A minibinder for a phasin, one round at a time

An arginine stands out from a helical face otherwise rich in threonines and other short side chains. That face is our binding site, on a phasin domain-containing protein from Rhodobacterales, and a minibinder of 66 residues lays two helices along it.

Target sequence: MTKQTQNFDTILRDAMNAFPVNTEAFEDTFKRNAELTEKLSDIVTDAAGRSTELSTDFTRKTLERMGDLTKSKSEPADYAQGVADFSSAQAQAAFDMMNSFAEIAKETQKATVDAMMDAGRAHGTQAAQTAKKTTQRATKTANDAAKATASAA

Starting binder: SPPPSPGERARERQRRALREFGRTLPEARRLVDRLLREGSPLSRLVAAAVVTHAREETAFVASLPA

Folding the sequences together gives this model.
């Protein structure tokens, strides 16, 4: 994140040097691009927090279900039923979590597009490039996590 | 004091979420300790599953952007 922000600033300074523009125009452009980058960083951070909350909820419920598997039962067949019930509940929880990750990804993509639209088309190909890359990373992380969680279930 | 900005809310949310996730690790450790103290073959198998699950979820959370 920090390296990408510094690269972005360097690109803006190089663009200024290419134009015989006054410093005020440069300052306005720099402020707008910095605001878009900050908004995109906030969008990704929110998605990460929501994803962490889902992982916490899934972990706690899974721990509870695992703890329940070893509780004393009257018949040996009740242990087999317990494993079947655990497997069913775990599969449903994994499915529900995958759906929740998909919603986070969809909402993150929408928020990213909205931020790009608000920044205006005249304000730079590089801002749009950064937003696309950031969105793709957030989506990939959510999808990889869902795939890994489904494999463990 | 002024209300937090959207960015401040997002950072606070992530900080809180990481704290709550971190609390699941002592919970998992206590469950493993209990299961190993019980000592049955089933309890030992479940304890191994708990360790595996905790490791996998920690790796996922660690992979998320800061």
């Amino acid at each position: 994140m920090t390296k990408q922000t510094q690269n972005f600033d360097t690109i803006l300074r190089d663009a200024m040097n290419a134009f015989p523009v006054n410093t005020e125009a440069f300052e306005d452009t720099f402020k707008r691009n910095a605001e878009l980058t900050e908004k995109l960083s906030d969008i990704v951070t929110d998605a990460a927090g929501r994803s962490t909350e889902l992982s916490t909820d899934f972990t706690r419920k899974t721990l509870e279900r695992m703890g329940d598997l070893t509780k004393s039962k009257s018949e040996p067949a009740d242990y087999a039923q317990g494993v079947a019930d655990f497997s069913s509940a775990q599969a449903q929880a994994a499915f529900d979590m995958m759906n929740s990750f998909a919603e986070i990804a969809k909402e993150t993509q929408k928020a990213t597009v909205d931020a790009m639209m608000d920044a205006g088309r005249a304000h730079g190909t590089q801002a749009a490039q950064t937003a696309k890359k950031t969105t793709q990373r957030a989506t990939k992380t959510a999808n990889d996590a869902a795939k890994a969680t489904a494999s463990a279930a | 004091s002024p209300p937090p900005s959207p960015g401040e809310r997002a950072r606070e949310r992530q900080r809180r979420a990481l704290r709550e996730f971190g609390r699941t690790l002592p919970e998992a450790r206590r469950l493993v300790d209990r299961l190993l103290r019980e000592g049955s073959p089933l309890s030992r198998l479940v304890a191994a599953a708990v360790v595996t699950h905790a490791r996998e979820e920690t790796a996922f959370v660690a992979s998320l952007p800061a």

All the structures and binding outcomes here come from computation, and none from measurement. In each round a script makes one or more substitutions in the running best, and the variant is compared with that design.

Round 1. Q: The binder's Ala17, in its first helix, rests against target Gly49 and Thr52. True or false: p.Ala17Val weakens predicted binding. A: True, and by a wide margin. The variant cannot be placed on the target with confidence. An alanine facing a glycine lets helices approach closely, and a branched valine probably needs more room than there is.

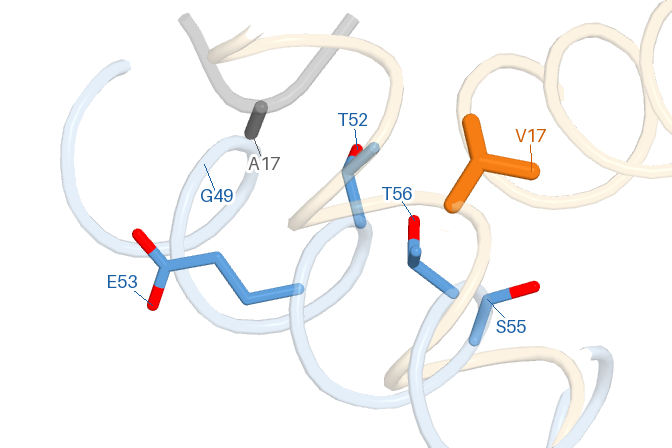
The p.Ala17Val site near target Gly49 and Thr52, with the old side chain in gray, the new one in orange and target residues in blue. These views use one predicted model apiece and draw its polar contacts as dashes; only those that persist from model to model count as bonds in the text.

Round 2. Q: Binder Phe21 lies on target Thr56, while binder Phe60 meets target Ser55, Phe101 and Ala145. How would predicted binding shift with p.Phe21Val and p.Phe60Trp together? A: It would likely weaken greatly. No reliable pose emerges. Valine may leave a gap, or tryptophan may be too large, but the pairing hides which matters.

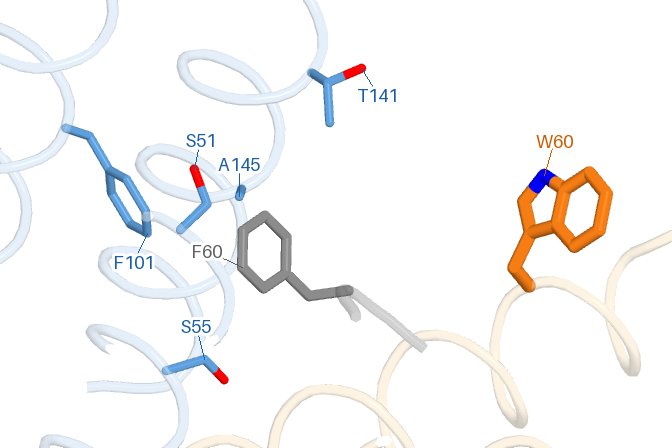
The p.Phe60Trp site with target Ser55, Phe101 and Ala145.

Round 3. Q: Binder Glu20, in the first helix, forms a salt bridge with that prominent arginine, target Arg60. What is the predicted verdict on p.Glu20Trp: tighter, looser or the same? A: Much looser, with no dependable model of the complex. Tryptophan removes the negative charge and adds a bulky ring, and either could be costly.

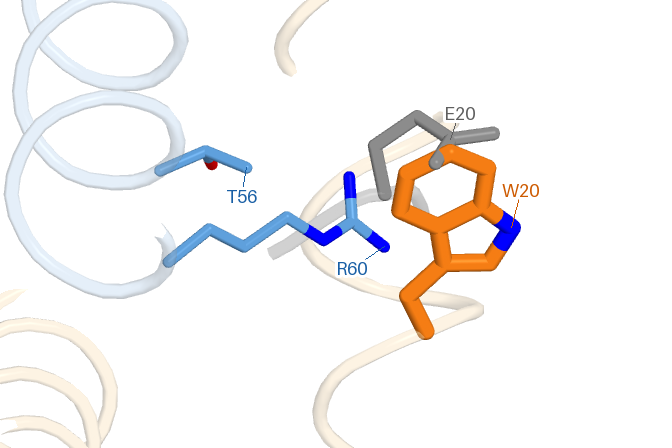
The p.Glu20Trp site with target Thr56 and Arg60.

Round 4. Q: Glutamine has nearly the shape of the glutamate that pairs with target Arg60. True or false: p.Glu20Gln weakens predicted binding. A: True. Binder Gln20 only brushes target Thr56 and Arg60, and new hydrogen bonds from binder Gln14 do not make up the difference. With size almost unchanged, the missing charge is the likely cause.

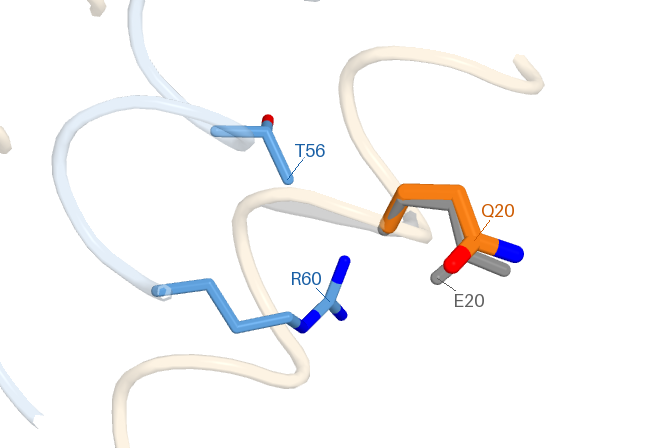
The p.Glu20Gln site with target Thr56 and Arg60.

Round 5. Q: In the loop after the second helix, binder Leu64 touches target Ala48, Ser51, Thr52 and Thr141. How would modelled binding shift with p.Leu64Ile? A: It would likely weaken. Ile64 keeps those neighbors except Thr141, while binder Glu57 loses its hydrogen bond to target Ser55 and binder Val61 leaves target Thr52. Branching closer to the backbone may unsettle this end of the binder.

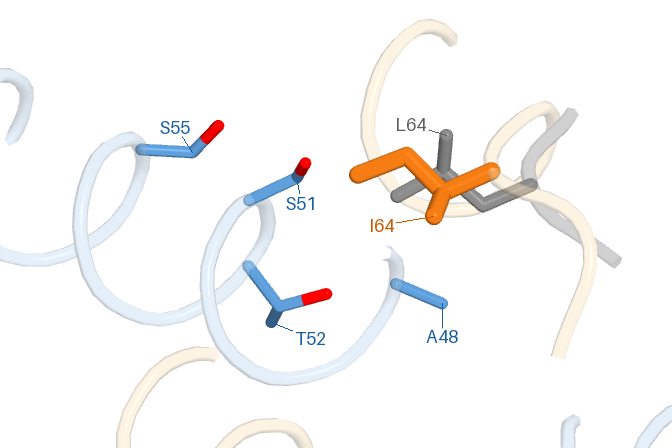
The p.Leu64Ile site with target Ala48, Ser51 and Thr52.

Round 6. Q: Binder Glu20 still pairs with target Arg60. What is the predicted verdict on p.Glu20Arg: tighter, looser or the same? A: Far looser, and the binder finds no convincing position. Reversing the charge presumably turns attraction into repulsion.

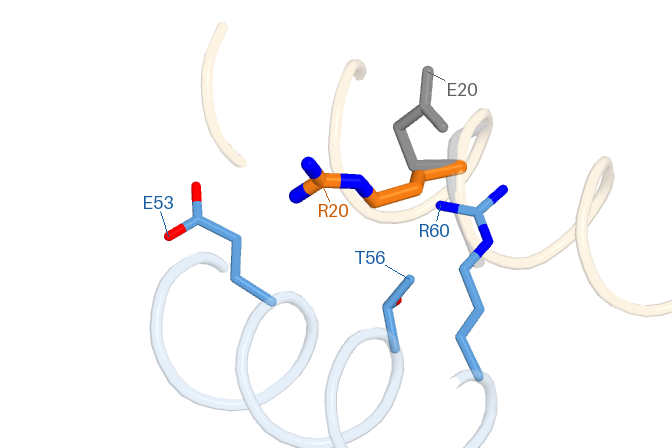
The p.Glu20Arg site with target Glu53, Thr56 and Arg60.

Round 7. Q: Late in the first helix, binder Leu35 sits against target Thr70. True or false: p.Leu35Ala weakens predicted binding. A: True. Ala35 hardly reaches Thr70, and binder Leu42 loses hold of it too. The leucines seem to cover the threonine together, a job for which alanine is probably too short.

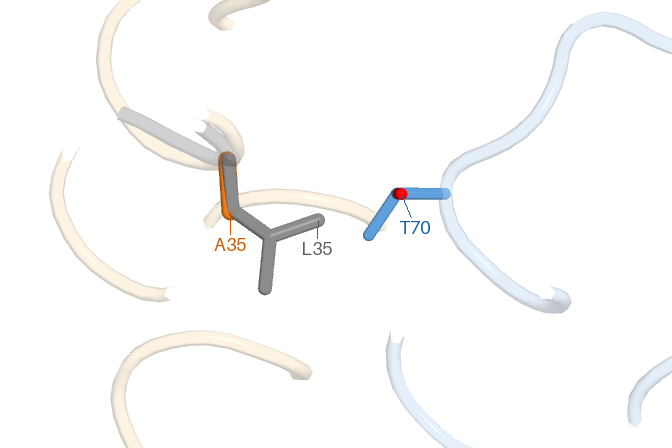
The p.Leu35Ala site with target Thr70.

Round 8. Q: Binder Leu35 covers target Thr70, and binder Phe60 lies by target Ser55, Phe101 and Ala145. How would predicted binding shift with p.Leu35Tyr plus p.Phe60Arg? A: It would likely fall a long way. The pose becomes too uncertain to read. A larger ring at one end of the interface or a charge in a partly hydrophobic patch at the other could be responsible, and neither is tested alone.

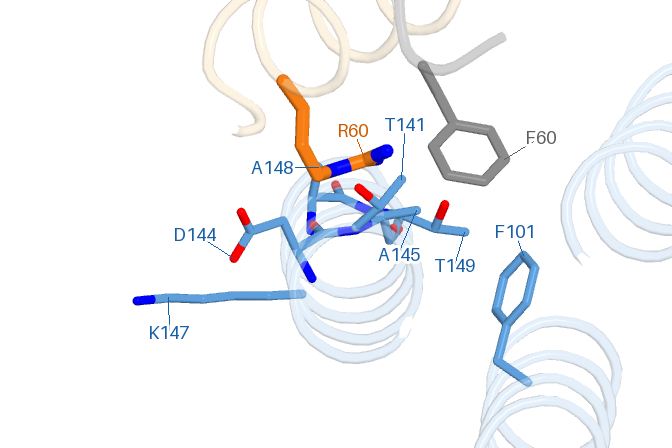
The p.Phe60Arg site with target Phe101, Asp144 and Ala145.

Round 9. Q: The binder's last residue, Ala66, just grazes target Thr45. What is the predicted verdict on p.Ala66Glu: tighter, looser or the same? A: Looser. Glu66 has no lasting partner, although binder Leu25 and Val32 pick up contacts with the target's N-terminal region. The contacts do not explain the decline.

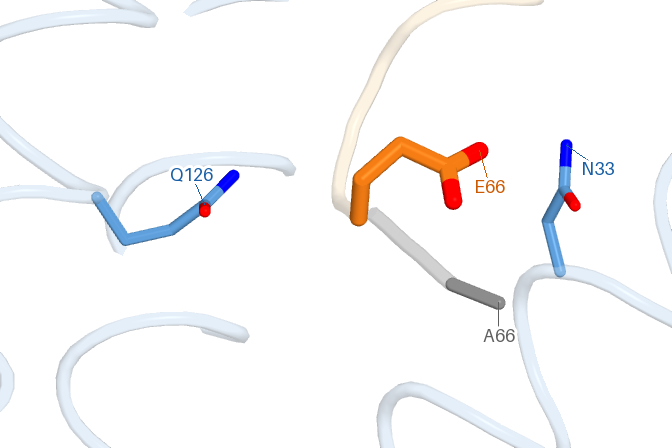
The p.Ala66Glu site with target Asn33 and Gln126.

Round 10. Q: In the second helix, binder His53 nestles against target Phe58, Thr59 and Thr62. True or false: p.His53Phe weakens predicted binding. A: False, it strengthens, and this variant becomes the running best. Phe53 keeps those neighbors and also reaches target Leu63 and Met66, as binder Ala49 and Val50 give up some packing there. A nonpolar ring probably suits this patch of aromatic, aliphatic and threonine methyl groups better than polar histidine does.

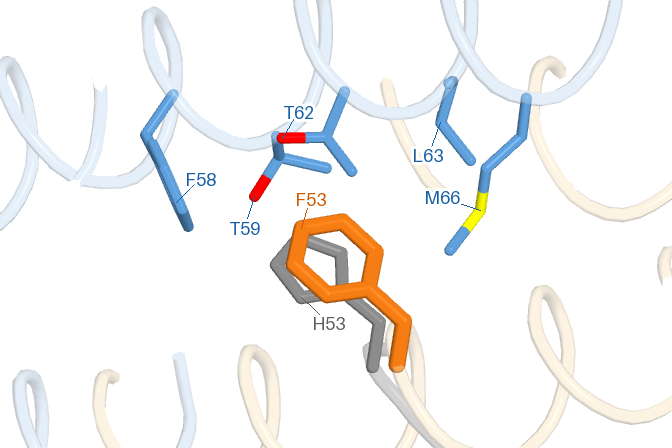
The p.His53Phe site with target Phe58, Thr59, Thr62, Leu63 and Met66.

Round 11. Q: With Phe53 carried forward, binder Glu20 keeps its salt bridge to target Arg60. How would predicted binding shift with p.Glu20Arg in this setting? A: It would likely weaken sharply, again without a trustworthy pose. Better packing on the second helix apparently cannot offset like charges facing each other on the first.

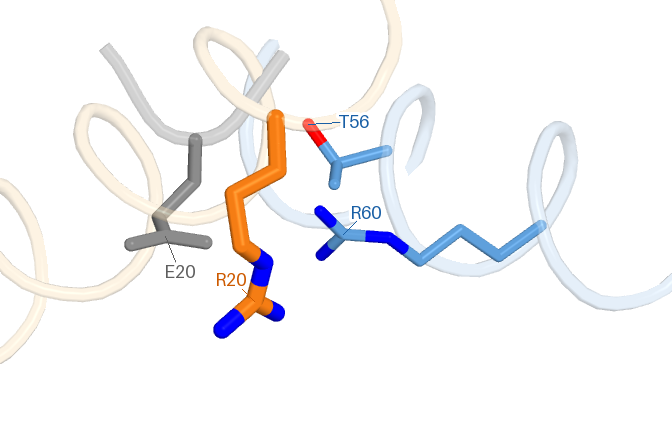
The p.Glu20Arg site with target Thr56 and Arg60.

Round 12. Q: Aspartate is a shorter version of the glutamate that reaches target Arg60. What is the predicted verdict on p.Glu20Asp: tighter, looser or the same? A: About the same, so the running best keeps Glu20. Binder Asp20 only skims target Thr56 and Arg60, and the salt bridge is gone. Since neutral glutamine fares worse, albeit in the earlier design, a nearby negative charge may matter more than the direct bridge.

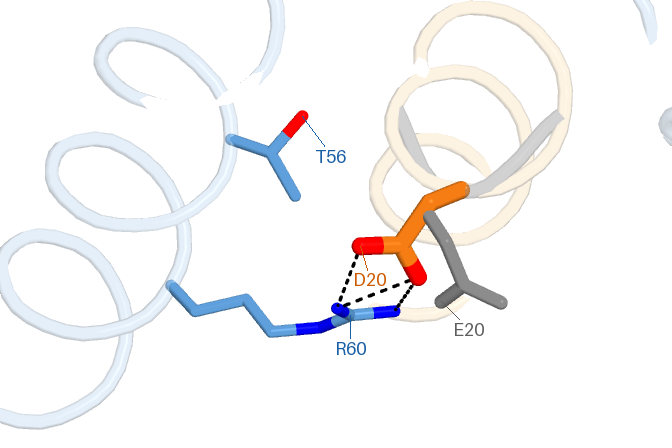
The p.Glu20Asp site with target Thr56 and Arg60.

Round 13. Q: Binder Glu20 pairs with target Arg60, and binder Pro65, in the tail, rests on target Val44 and Ala48. True or false: p.Glu20Arg with p.Pro65Leu weakens predicted binding. A: True, severely. The pose moves, Arg20 scarcely meets target Thr56, Leu65 finds no regular partner, and binder Arg13 loses its salt bridge to target Glu53. The charge reversal is damaging enough alone, so the leucine's share is unknown.

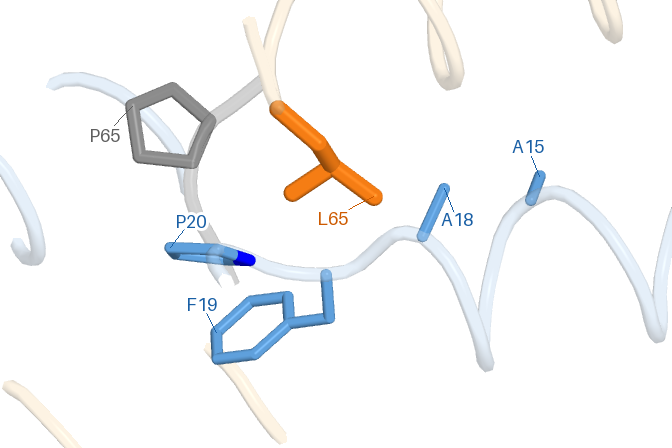
The p.Pro65Leu site with target Ala15, Ala18, Phe19 and Pro20.

Round 14. Q: Two turns along from Glu20, binder Glu27 also forms a salt bridge with target Arg60. How would modelled binding shift with p.Glu27Asp? A: It would likely weaken a great deal. Asp27 keeps the bridge, but hydrogen bonds vanish between binder Gln14 and target Thr52, and between the backbone of binder Phe21 and target Thr56. Perhaps the shorter acid tugs the helix out of place, though the contacts hardly account for so large a drop.

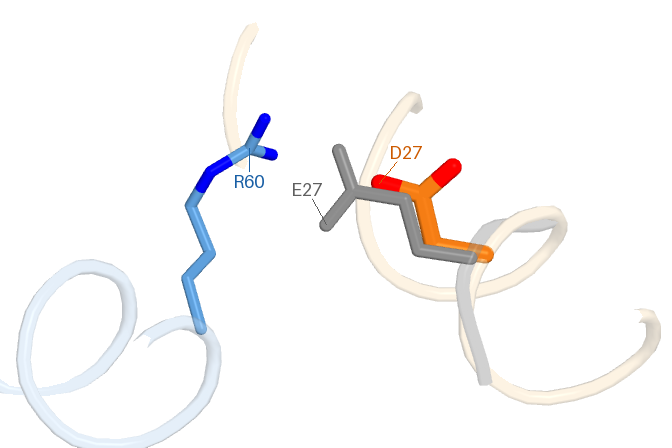
The p.Glu27Asp site with target Arg60.

Round 15. Q: Early in the first helix, binder Ala10 lies against target Thr45 and Asp46. What is the predicted verdict on p.Ala10Leu: tighter, looser or the same? A: Much looser, with no credible placement of the binder. This looks like another close approach between helices, where leucine would act as a wedge.

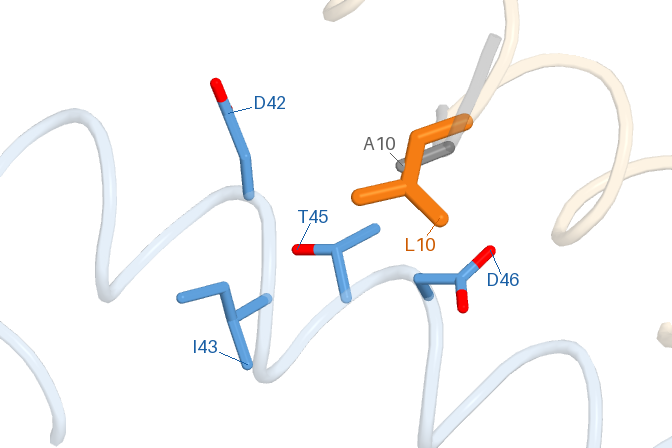
The p.Ala10Leu site with target Asp42, Thr45 and Asp46.

Round 16. Q: In the running best, Glu57 of the binder's second helix leans on target Phe58. True or false: p.Glu57Gln weakens predicted binding. A: False, it improves, and Gln57 joins Phe53 in the running best. The glutamine stays on Phe58 and makes a hydrogen bond to target Ser55, while binder Phe53, Phe60 and Pro65 gain contacts with the target's C-terminal stretch. A neutral amide is probably easier to tuck beside an aromatic ring than a charged carboxylate, and it can still satisfy the serine.

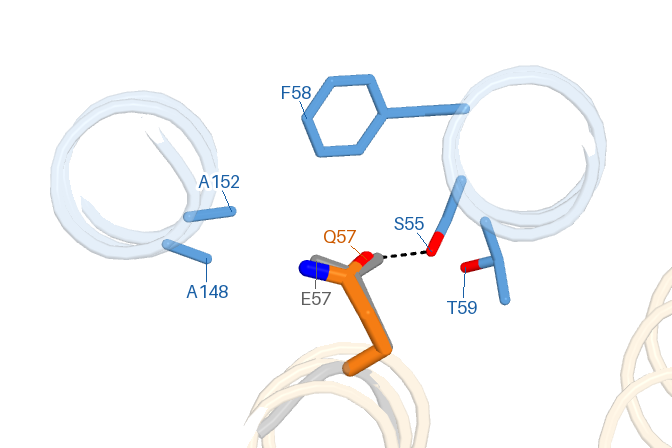
The p.Glu57Gln site with target Ser55 and Phe58.

Round 17. Q: Binder Ala17 still faces target Gly49 and Thr52. How would predicted binding shift with p.Ala17Leu? A: It would likely weaken considerably. Leu17 keeps both neighbors and adds target Glu53, but binder Ala10 comes away from target Thr45 and Asp46. The extra bulk seems to lever the start of the helix off the surface.

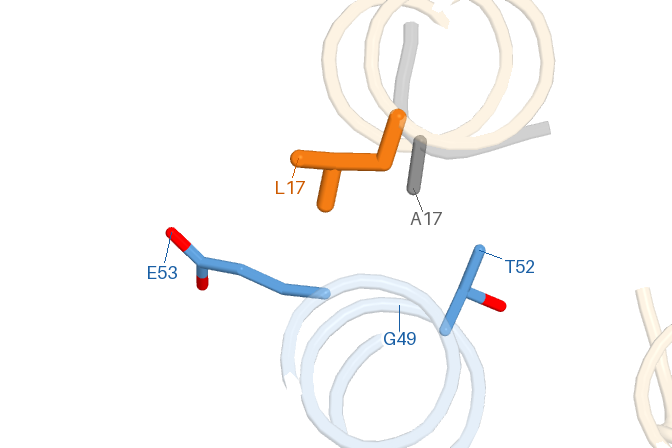
The p.Ala17Leu site with target Gly49, Thr52 and Glu53.

Round 18. Q: In the second helix, binder Arg44 touches target Thr5 and Phe8 and forms a salt bridge with target Asp9, while binder Leu45 has no consistent partner. What is the predicted verdict on p.Arg44Leu with p.Leu45Ala: tighter, looser or the same? A: Tighter, and both enter the running best. Neither new residue holds on to the target, and binder Arg19, Phe21 and Arg29 also shed contacts with its N-terminal region. Those contacts may be dispensable, but their loss does not explain the gain, and neither substitution can be credited alone.

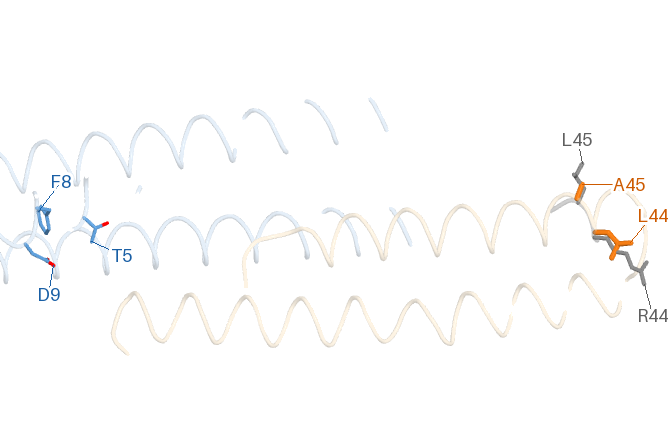
The p.Arg44Leu and p.Leu45Ala sites with target Thr5, Phe8 and Asp9.

Round 19. Q: The running best now carries Phe53, Gln57, Leu44 and Ala45, with its Ala17 against target Gly49 and Thr52. True or false: p.Ala17Val weakens predicted binding here. A: True, by a lot. This time the variant has a readable pose, with Val17 also touching target Glu53. However, the hydrogen bonds from binder Gln57 to target Ser55 and from the binder's Phe21 backbone to target Thr56 disappear. Crowding is again the likely cause.

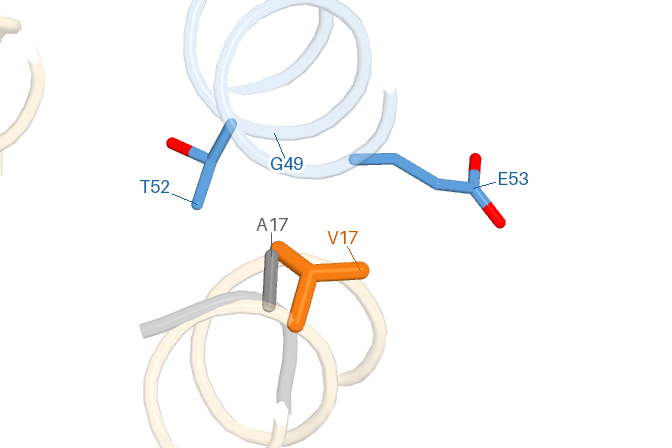
The p.Ala17Val site with target Gly49, Thr52 and Glu53.

The best design overall is the one from round 18, carrying p.Arg44Leu, p.Leu45Ala, p.His53Phe and p.Glu57Gln. It is predicted to bind far better than the starting binder, and its interface is modelled with confidence.

Final binder: SPPPSPGERARERQRRALREFGRTLPEARRLVDRLLREGSPLSLAVAAAVVTFAREQTAFVASLPA

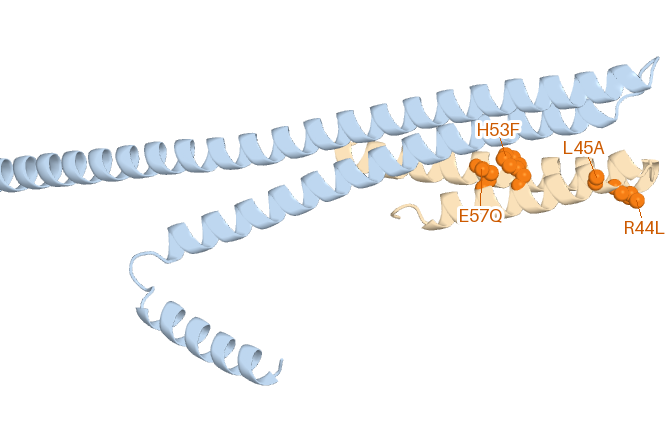
The whole final complex, with the target in pale blue, the binder in pale orange and the side chains that differ from the start as orange spheres.

So what does this target want? Along the binder's first helix, the predictions favor alanine at position 10, against target Thr45 and Asp46, and at 17, over target Gly49. They favor acids around target Arg60, with glutamate or aspartate at binder position 20 and the longer glutamate at 27. Binder Arg11 and Arg13 pair with target Asp42, Asp46 and Glu53 in the final model, though no round tests them.

On the second helix, the predictions favor phenylalanine at 53, against the patch formed by target Phe58, Thr59, Thr62 and Met66, and neutral glutamine at 57, beside target Ser55. At the two ends of the interface they prefer leucine, at binder position 35 on target Thr70 and at 64 on target Ser51 and Thr52. Leu44 and Ala45 in the binder are supported only as a pair, and its Phe21, Phe60 and Pro65 are never changed alone.

The predictions argue against bulk at binder positions 10 and 17, a neutral or positive residue at 20, shorter side chains at 27 and 35, isoleucine at 64 and glutamate at 66. Above all, they favor side chains that complement the surface while letting the helices lie close.